Designing a Helical Binder for a DUF7426 Family Protein

A phenylalanine, the second of an adjacent pair, stands out on the DUF7426 family protein of Corynebacterium argentoratense: several side chains of a helical minibinder converge on its ring. That protein, possibly one domain of it, is our target. Every structure and outcome here is a computed prediction, untested by experiment.

Target sequence: MAHLGELTDYLEDSDLRFSYNGTDYRINPTAQQVLQYNRWCATSLKDAPEAELFQQAAILAGGTYNPEEGTFTGGVLGDLEAAGASAAQLERVATTTALNYFFGEEAAATYYASGDLGKALGLTKKQVKEIEQAATAASETKTD

Starting binder: NELERFERESREALRRFRNHQYRMIGELQREYRRALRREREGGSDDIEEIRRILREIMRIAFYFSRQFGKVRKRFERELRRLERR

The predicted pose of the binder on its target:
């Protein structure tokens, strides 16, 4: 059997790279971190609050997430926050990270560019409309 | 009183929203459990199908997770408004 080549040449393709204010950032979780994230998705995502999803994204980026304060500490997301990224910008990157490591780079790139989560996930317009209508109904505080 | 009523109604609304999620993915969850049973019992070559069903469930669950966050943020804003009164 021939030599299979350098292992790192085949494993480093999973990096997420982007720029903010002229600085380049690289999210590069280990294979074990990605496997643990995928296990969490399979067992927990359907019951999890959004804060747990952001904590998973933070772990993949090398840091942590504080759900009480809504802040990222350490890792790439913590560095972005320290560089002045808004909450919306941090949420864009965190969501892109979570998409990349379960659904793949096409989903991640689509969301990063557009902010359109339904499109990135490949949901139908009917599915998106149904979920958003249910969310709107849940959040209404009308008195009659 | 008013604060307690809002908190109770918010919990109930989130519960109803979660139940909507379960209704949307209910058949997929049953299909997933059936596929897992077949794999355990017969060594079925269903791994691709199990993976496909799981991905569809997770697509819907992921979107719901973000919508839960938006609904919760709306409730938090209203709660702060009521606490200032």
């Amino acid at each position: 059997m021939a030599h299979l080549g350098e292992l790192t040449d085949y494993l480093e393709d999973s990096d997420l790279r982007f720029s903010y204010n002229g600085t380049d950032y690289r999210i590069n979780p280990t294979a074990q971190q990605v496997l643990q994230y995928n296990r969490w998705c399979a067992t927990s995502l359907k019951d999890a609050p959004e804060a747990e999803l952001f904590q998973q994204a933070a772990i993949l980026a090398g840091g942590t997430y504080n759900p009480e304060e809504g802040t990222f500490t350490g890792g790439v997301l913590g560095d972005l926050e320290a560089a002045g990224a808004s909450a919306a910008q941090l949420e864009r990157v965190a969501t892109t990270t979570a998409l990349n490591y379960f659904f793949g780079e096409e989903a991640a790139a689509t969301y990063y560019a557009s902010g359109d989560l339904g499109k990135a996930l490949g949901l139908t317009k009917k599915q998106v409309k149904e979920i958003e209508q249910a969310a709107t109904a849940a959040s209404e505080t009308k008195t009659d | 009183n008013e604060l307690e009523r809002f908190e109770r109604e918010s919990r109930e609304a989130l519960r109803r929203f979660r139940n909507h999620q379960y209704r949307m993915i209910g058949e997929l969850q049953r299909e997933y459990r059936r596929a897992l049973r077949r794999e355990r019992e017969g060594g079925s070559d269903d791994i691709e199908e199990i993976r496909r069903i799981l991905r569809e469930i997770m697509r819907i669950a992921f979107y719901f997770s973000r919508q839960f966050g938006k609904v919760r943020k709306r409730f938090e804003r209203e709660l702060r408004r009521l606490e200032r009164r």

The binder's first helix runs past target Lys46, Asp47 and the helix bearing Ile131. Its second sets Met58 and Phe62 against that ring, target Phe103. Each mutant is made from the best design so far, the incumbent, and compared with it. Mutations are always in the binder.

Ala13, in the first helix, rests against target Ala138. Does Ala13 to Arg make the binder less effective in the model?

Result: No, it is predicted to be about equally effective. The arginine hydrogen-bonds to the backbone of target Ala137 and Glu140 and reaches Thr141, but these peripheral contacts seem to add little. Ala13 stays.

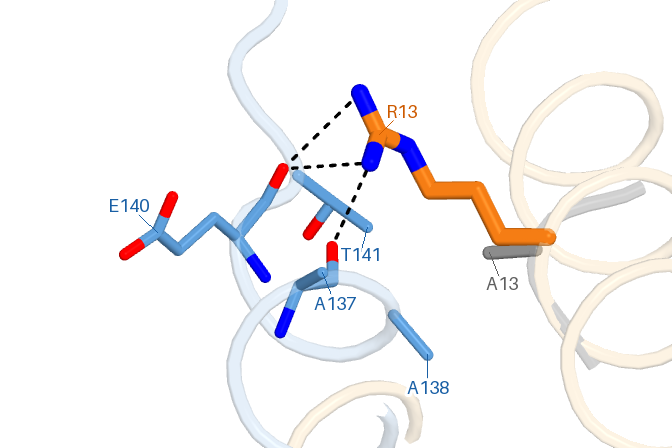
Ala13 to Arg near target Ala137, Ala138, Glu140 and Thr141, with the old side chain gray, the new one orange and target residues blue. In every panel, a dashed line is a polar contact in that particular model; some don't hold up in repeat predictions, and the text doesn't count them.

In the second helix, Tyr63 lies among target Leu117, Gly118, Leu121, Leu123 and Ile131 and hydrogen-bonds to Glu132, while Arg74 hydrogen-bonds to target Ser139. Is a mutant with Tyr63 to Lys and Arg74 to Glu expected to bind worse?

Result: Yes, far worse, and the model cannot place the binder reliably. A charge in the tyrosine's oily pocket is a plausible cause, though the two mutations cannot be separated. Both are dropped.

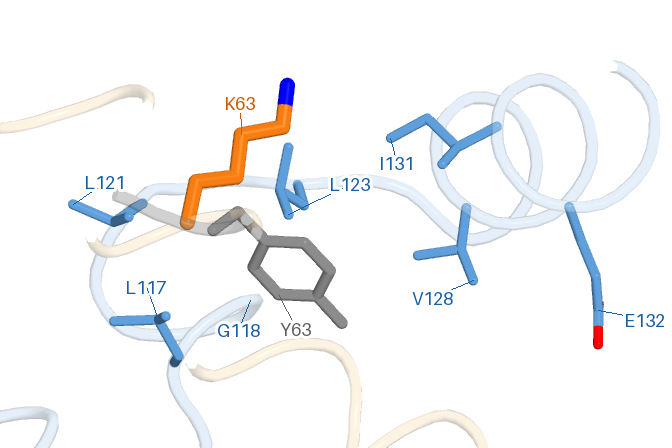
Tyr63 to Lys amid target Leu117, Leu121, Leu123, Ile131 and Glu132.

Met24, in the first helix, touches target Gln127, Glu130 and Ile131. What happens to predicted binding with Met24 to Phe?

Result: It deteriorates sharply. The ring keeps the same neighbours, but binder His20 loses target Glu130, and small gains appear near target Ala48 and Pro49. The contacts hardly explain so large a fall; perhaps a rigid ring fits badly where methionine can bend. Met24 stays.

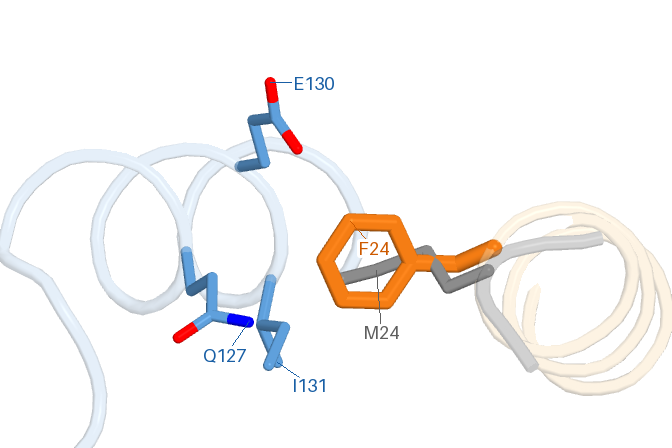
Met24 to Phe beside target Gln127, Glu130 and Ile131.

Arg66, in the second helix, forms a salt bridge with target Glu50, hydrogen-bonds to Thr95 and Tyr111, and leans on Leu117. Does Arg66 to Lys strengthen modelled binding?

Result: No, it stays about the same. Lysine gives up target Tyr111 but pairs with both Glu50 and Glu91, apparently an even trade. The incumbent stands.

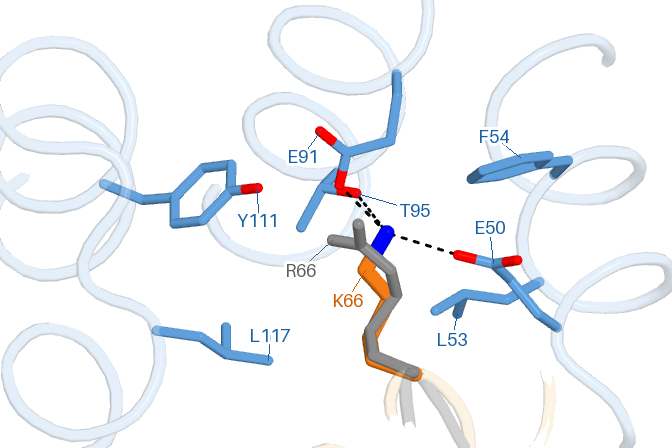
Arg66 to Lys near target Glu50, Glu91, Thr95, Tyr111 and Leu117.

Ala61, in the second helix, sits against Leu45 and Lys46 of a target loop. Does Ala61 to Asn leave the binder less effective in the model?

Result: No, it is predicted to be more effective. Asparagine touches the same residues, and binder Tyr22 now also leans on target Lys46. A slightly larger polar side chain may fit the loop more snugly, though the contacts offer little explanation. This mutant becomes the incumbent.

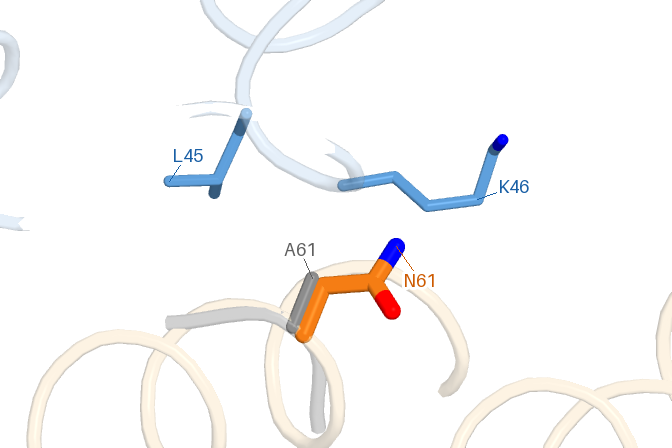
Ala61 to Asn against target Leu45 and Lys46.

Arg18, in the first helix, hydrogen-bonds to the backbone of target Lys46 and lies on Asp47. Is the Arg18 to Gln mutant expected to bind worse?

Result: No, about equally well. Glutamine only grazes the loop, which binder Gln21 and Tyr22 may hold well enough without it. Arg18 is retained.

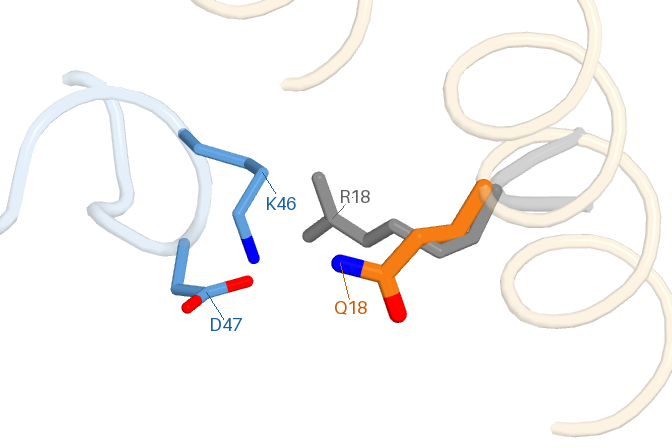
Arg18 to Gln near target Lys46 and Asp47.

Tyr63 fills its leucine-lined pocket, now touching target Val128 too, and Arg66 bonds to target Glu50, Thr95 and Tyr111. What happens to predicted binding with Tyr63 to Glu and Arg66 to Val?

Result: It deteriorates greatly, and no dependable arrangement of the complex emerges. Both mutants that put a charge at position 63 have now fared badly, which casts suspicion there, although each carries a second mutation. Neither change is kept.

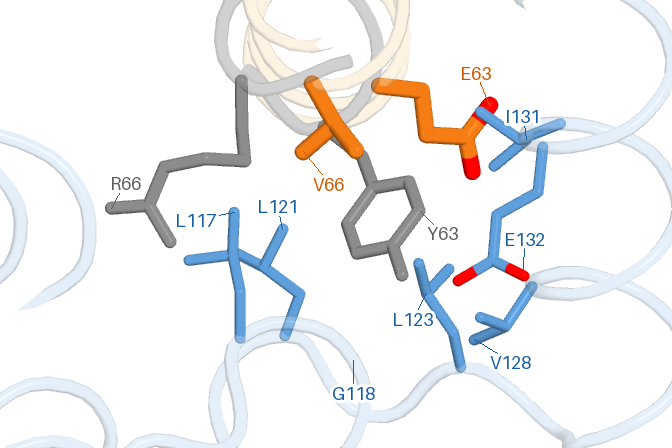
Tyr63 to Glu, from the mutant that also carries Arg66 to Val, amid target Leu117, Leu121, Leu123, Ile131 and Glu132.

Arg23, in the first helix, has no lasting contact with the target. Does Arg23 to Ile strengthen modelled binding?

Result: No, it stays about the same. Isoleucine finds no partner either, so its hydrophobic surface presumably goes unused. The incumbent stands.

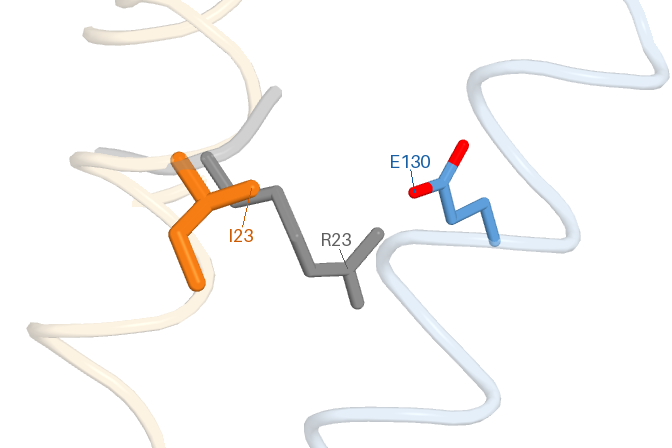
Arg23 to Ile, shown with target Glu130.

Arg74, late in the second helix, rests on target Ser139. Does Arg74 to Asn make the binder less effective in the model?

Result: No, it is predicted to be about as effective. The shorter side chain hardly reaches the serine, suggesting that this contact matters little. Arg74 stays.

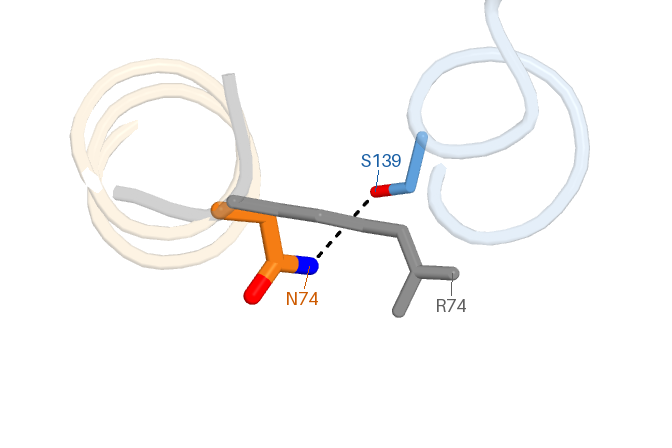
Arg74 to Asn near target Ser139.

Gln21, in the first helix, hydrogen-bonds to the backbone of target Lys46, and Asn61 touches target Leu45 and Lys46. Is a mutant with Gln21 to Asp and Asn61 to Gln expected to bind worse?

Result: Yes, worse. The aspartate loses touch with the target, the glutamine leaves target Leu45, and binder Arg18 and Tyr22 lose their hydrogen bonds to the loop. A loosened grip there is the likely reason, but either mutation could be responsible. Both are discarded.

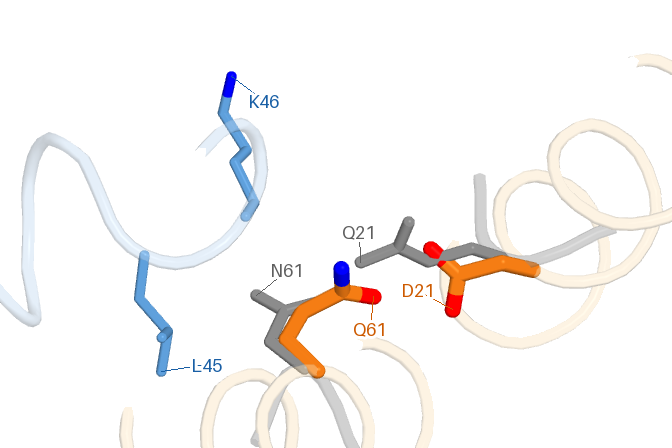
Asn61 to Gln and Gln21 to Asp near target Leu45 and Lys46.

In the second helix, Arg59 touches target Phe103 and hydrogen-bonds to the backbone of Leu121, while Ser65 only brushes target Leu45, Ala48, Pro49 and Glu50. What happens to predicted binding with Arg59 to Ala and Ser65 to Leu?

Result: It improves. The leucine settles against target Ala48, Pro49, Glu50 and Leu53, and the alanine against Leu121 and Leu123. Both put nonpolar surface beside target leucines, which probably outweighs the lost hydrogen bond, but neither can be credited alone. The pair joins Asn61 in the new incumbent.

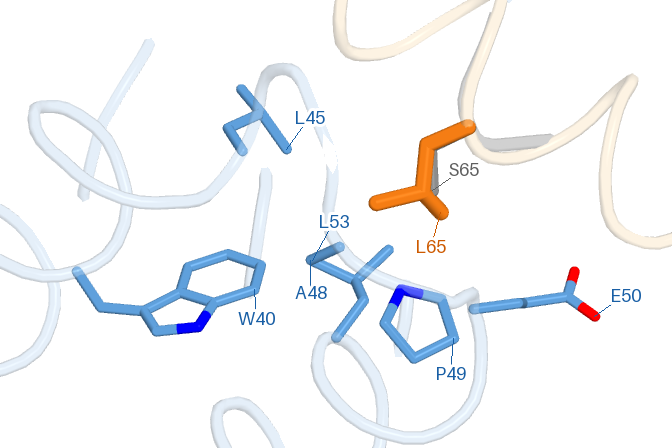
Ser65 to Leu among target Leu45, Ala48, Pro49, Glu50 and Leu53.

Lys73, in the second helix, now forms a salt bridge with target Glu50. Does Lys73 to Arg strengthen modelled binding?

Result: No, it stays about the same. Arginine makes the same bridge, so either positive side chain seems to serve. Lys73 stays.

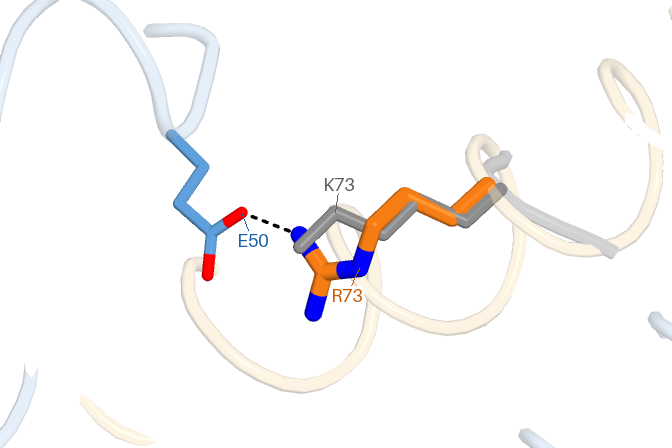
Lys73 to Arg beside target Glu50.

Ala13 touches target Ala138, and His20, on the same helix, hydrogen-bonds to target Glu130 and touches Ala134. Do Ala13 to Gly and His20 to Phe make the binder less effective in the model?

Result: No, it is predicted to be about equally effective. Glycine nearly loses target Ala138, while phenylalanine trades the hydrogen bond for contact with target Ile131. Gains and losses may cancel, and neither mutation is kept.

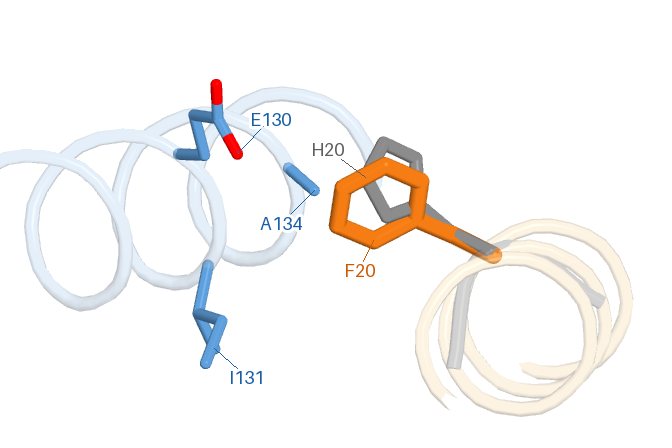
His20 to Phe near target Glu130, Ile131 and Ala134.

Arg55, in the second helix, lies on target Phe103 and hydrogen-bonds to its backbone. Is the Arg55 to Met mutant expected to bind worse?

Result: No, about equally well. Methionine contacts both target Phe102 and Phe103, so nonpolar packing perhaps makes up for the bond. Arg55 is retained.

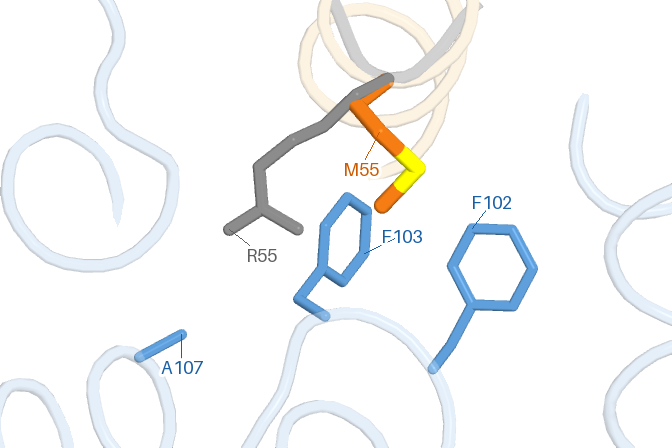
Arg55 to Met beside target Phe102, Phe103 and Ala107.

Arg66 now bridges target Glu50 and Glu91, hydrogen-bonds to Thr95 and touches Leu117. What happens to predicted binding with Arg66 to Ile?

Result: It stays about level. Isoleucine keeps only target Leu117, while binder Lys73 picks up Glu91. The arginine's polar network therefore looks dispensable, which adds to the suspicion that losing Tyr63 drove the earlier fall. The incumbent stands.

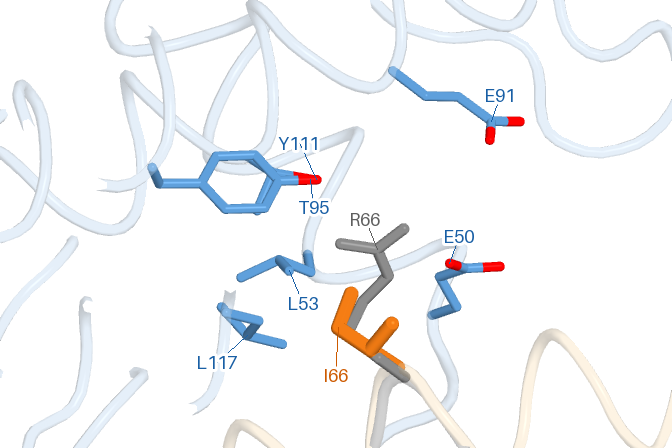
Arg66 to Ile near target Glu50, Glu91, Thr95 and Leu117.

Ala13 still rests on target Ala138. Does Ala13 to Asn strengthen modelled binding?

Result: No, it stays about the same. Asparagine hydrogen-bonds to the backbone of target Ala138 and Glu140, but as with arginine, bonds at this edge may be worth little more than those to water. Ala13 stays.

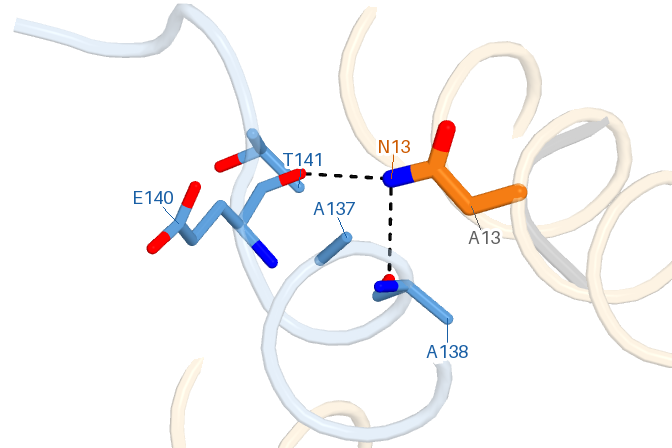
Ala13 to Asn near target Ala137, Ala138, Glu140 and Thr141.

Phe17, in the first helix, covers target Ala134, Ala135 and Ala138, and Gln67, in the second, touches target Ile131 and Ala135. Do Phe17 to Leu and Gln67 to Ala make the binder less effective in the model?

Result: No, it is predicted to be about as effective. Leucine still covers target Ala134 and Ala135, though the new alanine scarcely reaches the target. This alanine-rich surface seems to tolerate smaller partners. Neither mutation is adopted.

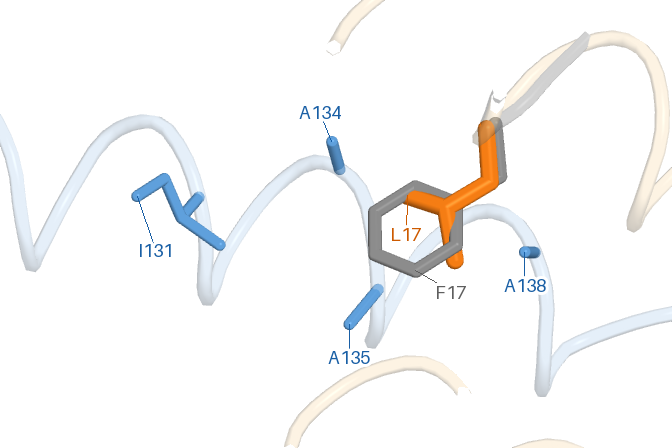
Phe17 to Leu against target Ile131, Ala134, Ala135 and Ala138.

The best design carries Arg59 to Ala, Ala61 to Asn and Ser65 to Leu. It is predicted to bind far better than the starting binder, with a confidently modelled interface.

Final binder: NELERFERESREALRRFRNHQYRMIGELQREYRRALRREREGGSDDIEEIRRILREIMAINFYFLRQFGKVRKRFERELRRLERR

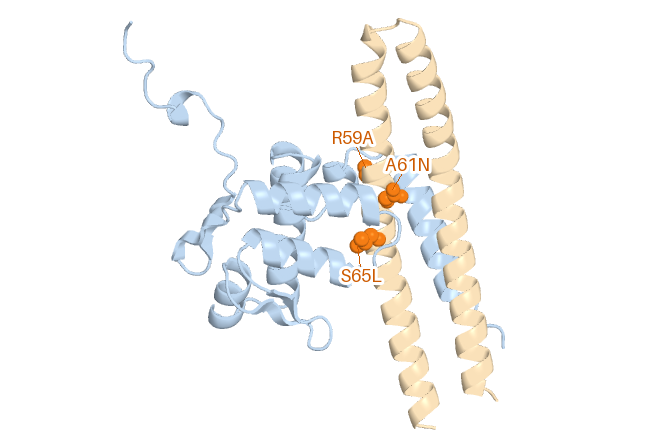
The final complex, with the target pale blue, the binder pale orange and the side chains that differ from the start as orange spheres.

The predictions favor a hydrophobic centre on the binder's second helix. Met58 and Phe62, never varied, meet target Leu45 and Phe103, and Tyr63 fills the pocket by target Leu117, Leu121 and Ile131. Around these, they favor a small residue at 59 together with leucine at 65. Beside the target's Lys46 loop they favor asparagine at 61, with Gln21 retained, and at 24 they prefer flexible methionine.

Binder positions 13, 18, 23, 55, 66, 73 and 74 tolerate the single substitutions tried, and extra hydrogen bonds at the rim bring no predicted gain. The predictions argue against phenylalanine at 24, against Asp21 combined with Gln61 and, on the evidence of double mutants, against a charge in place of Tyr63.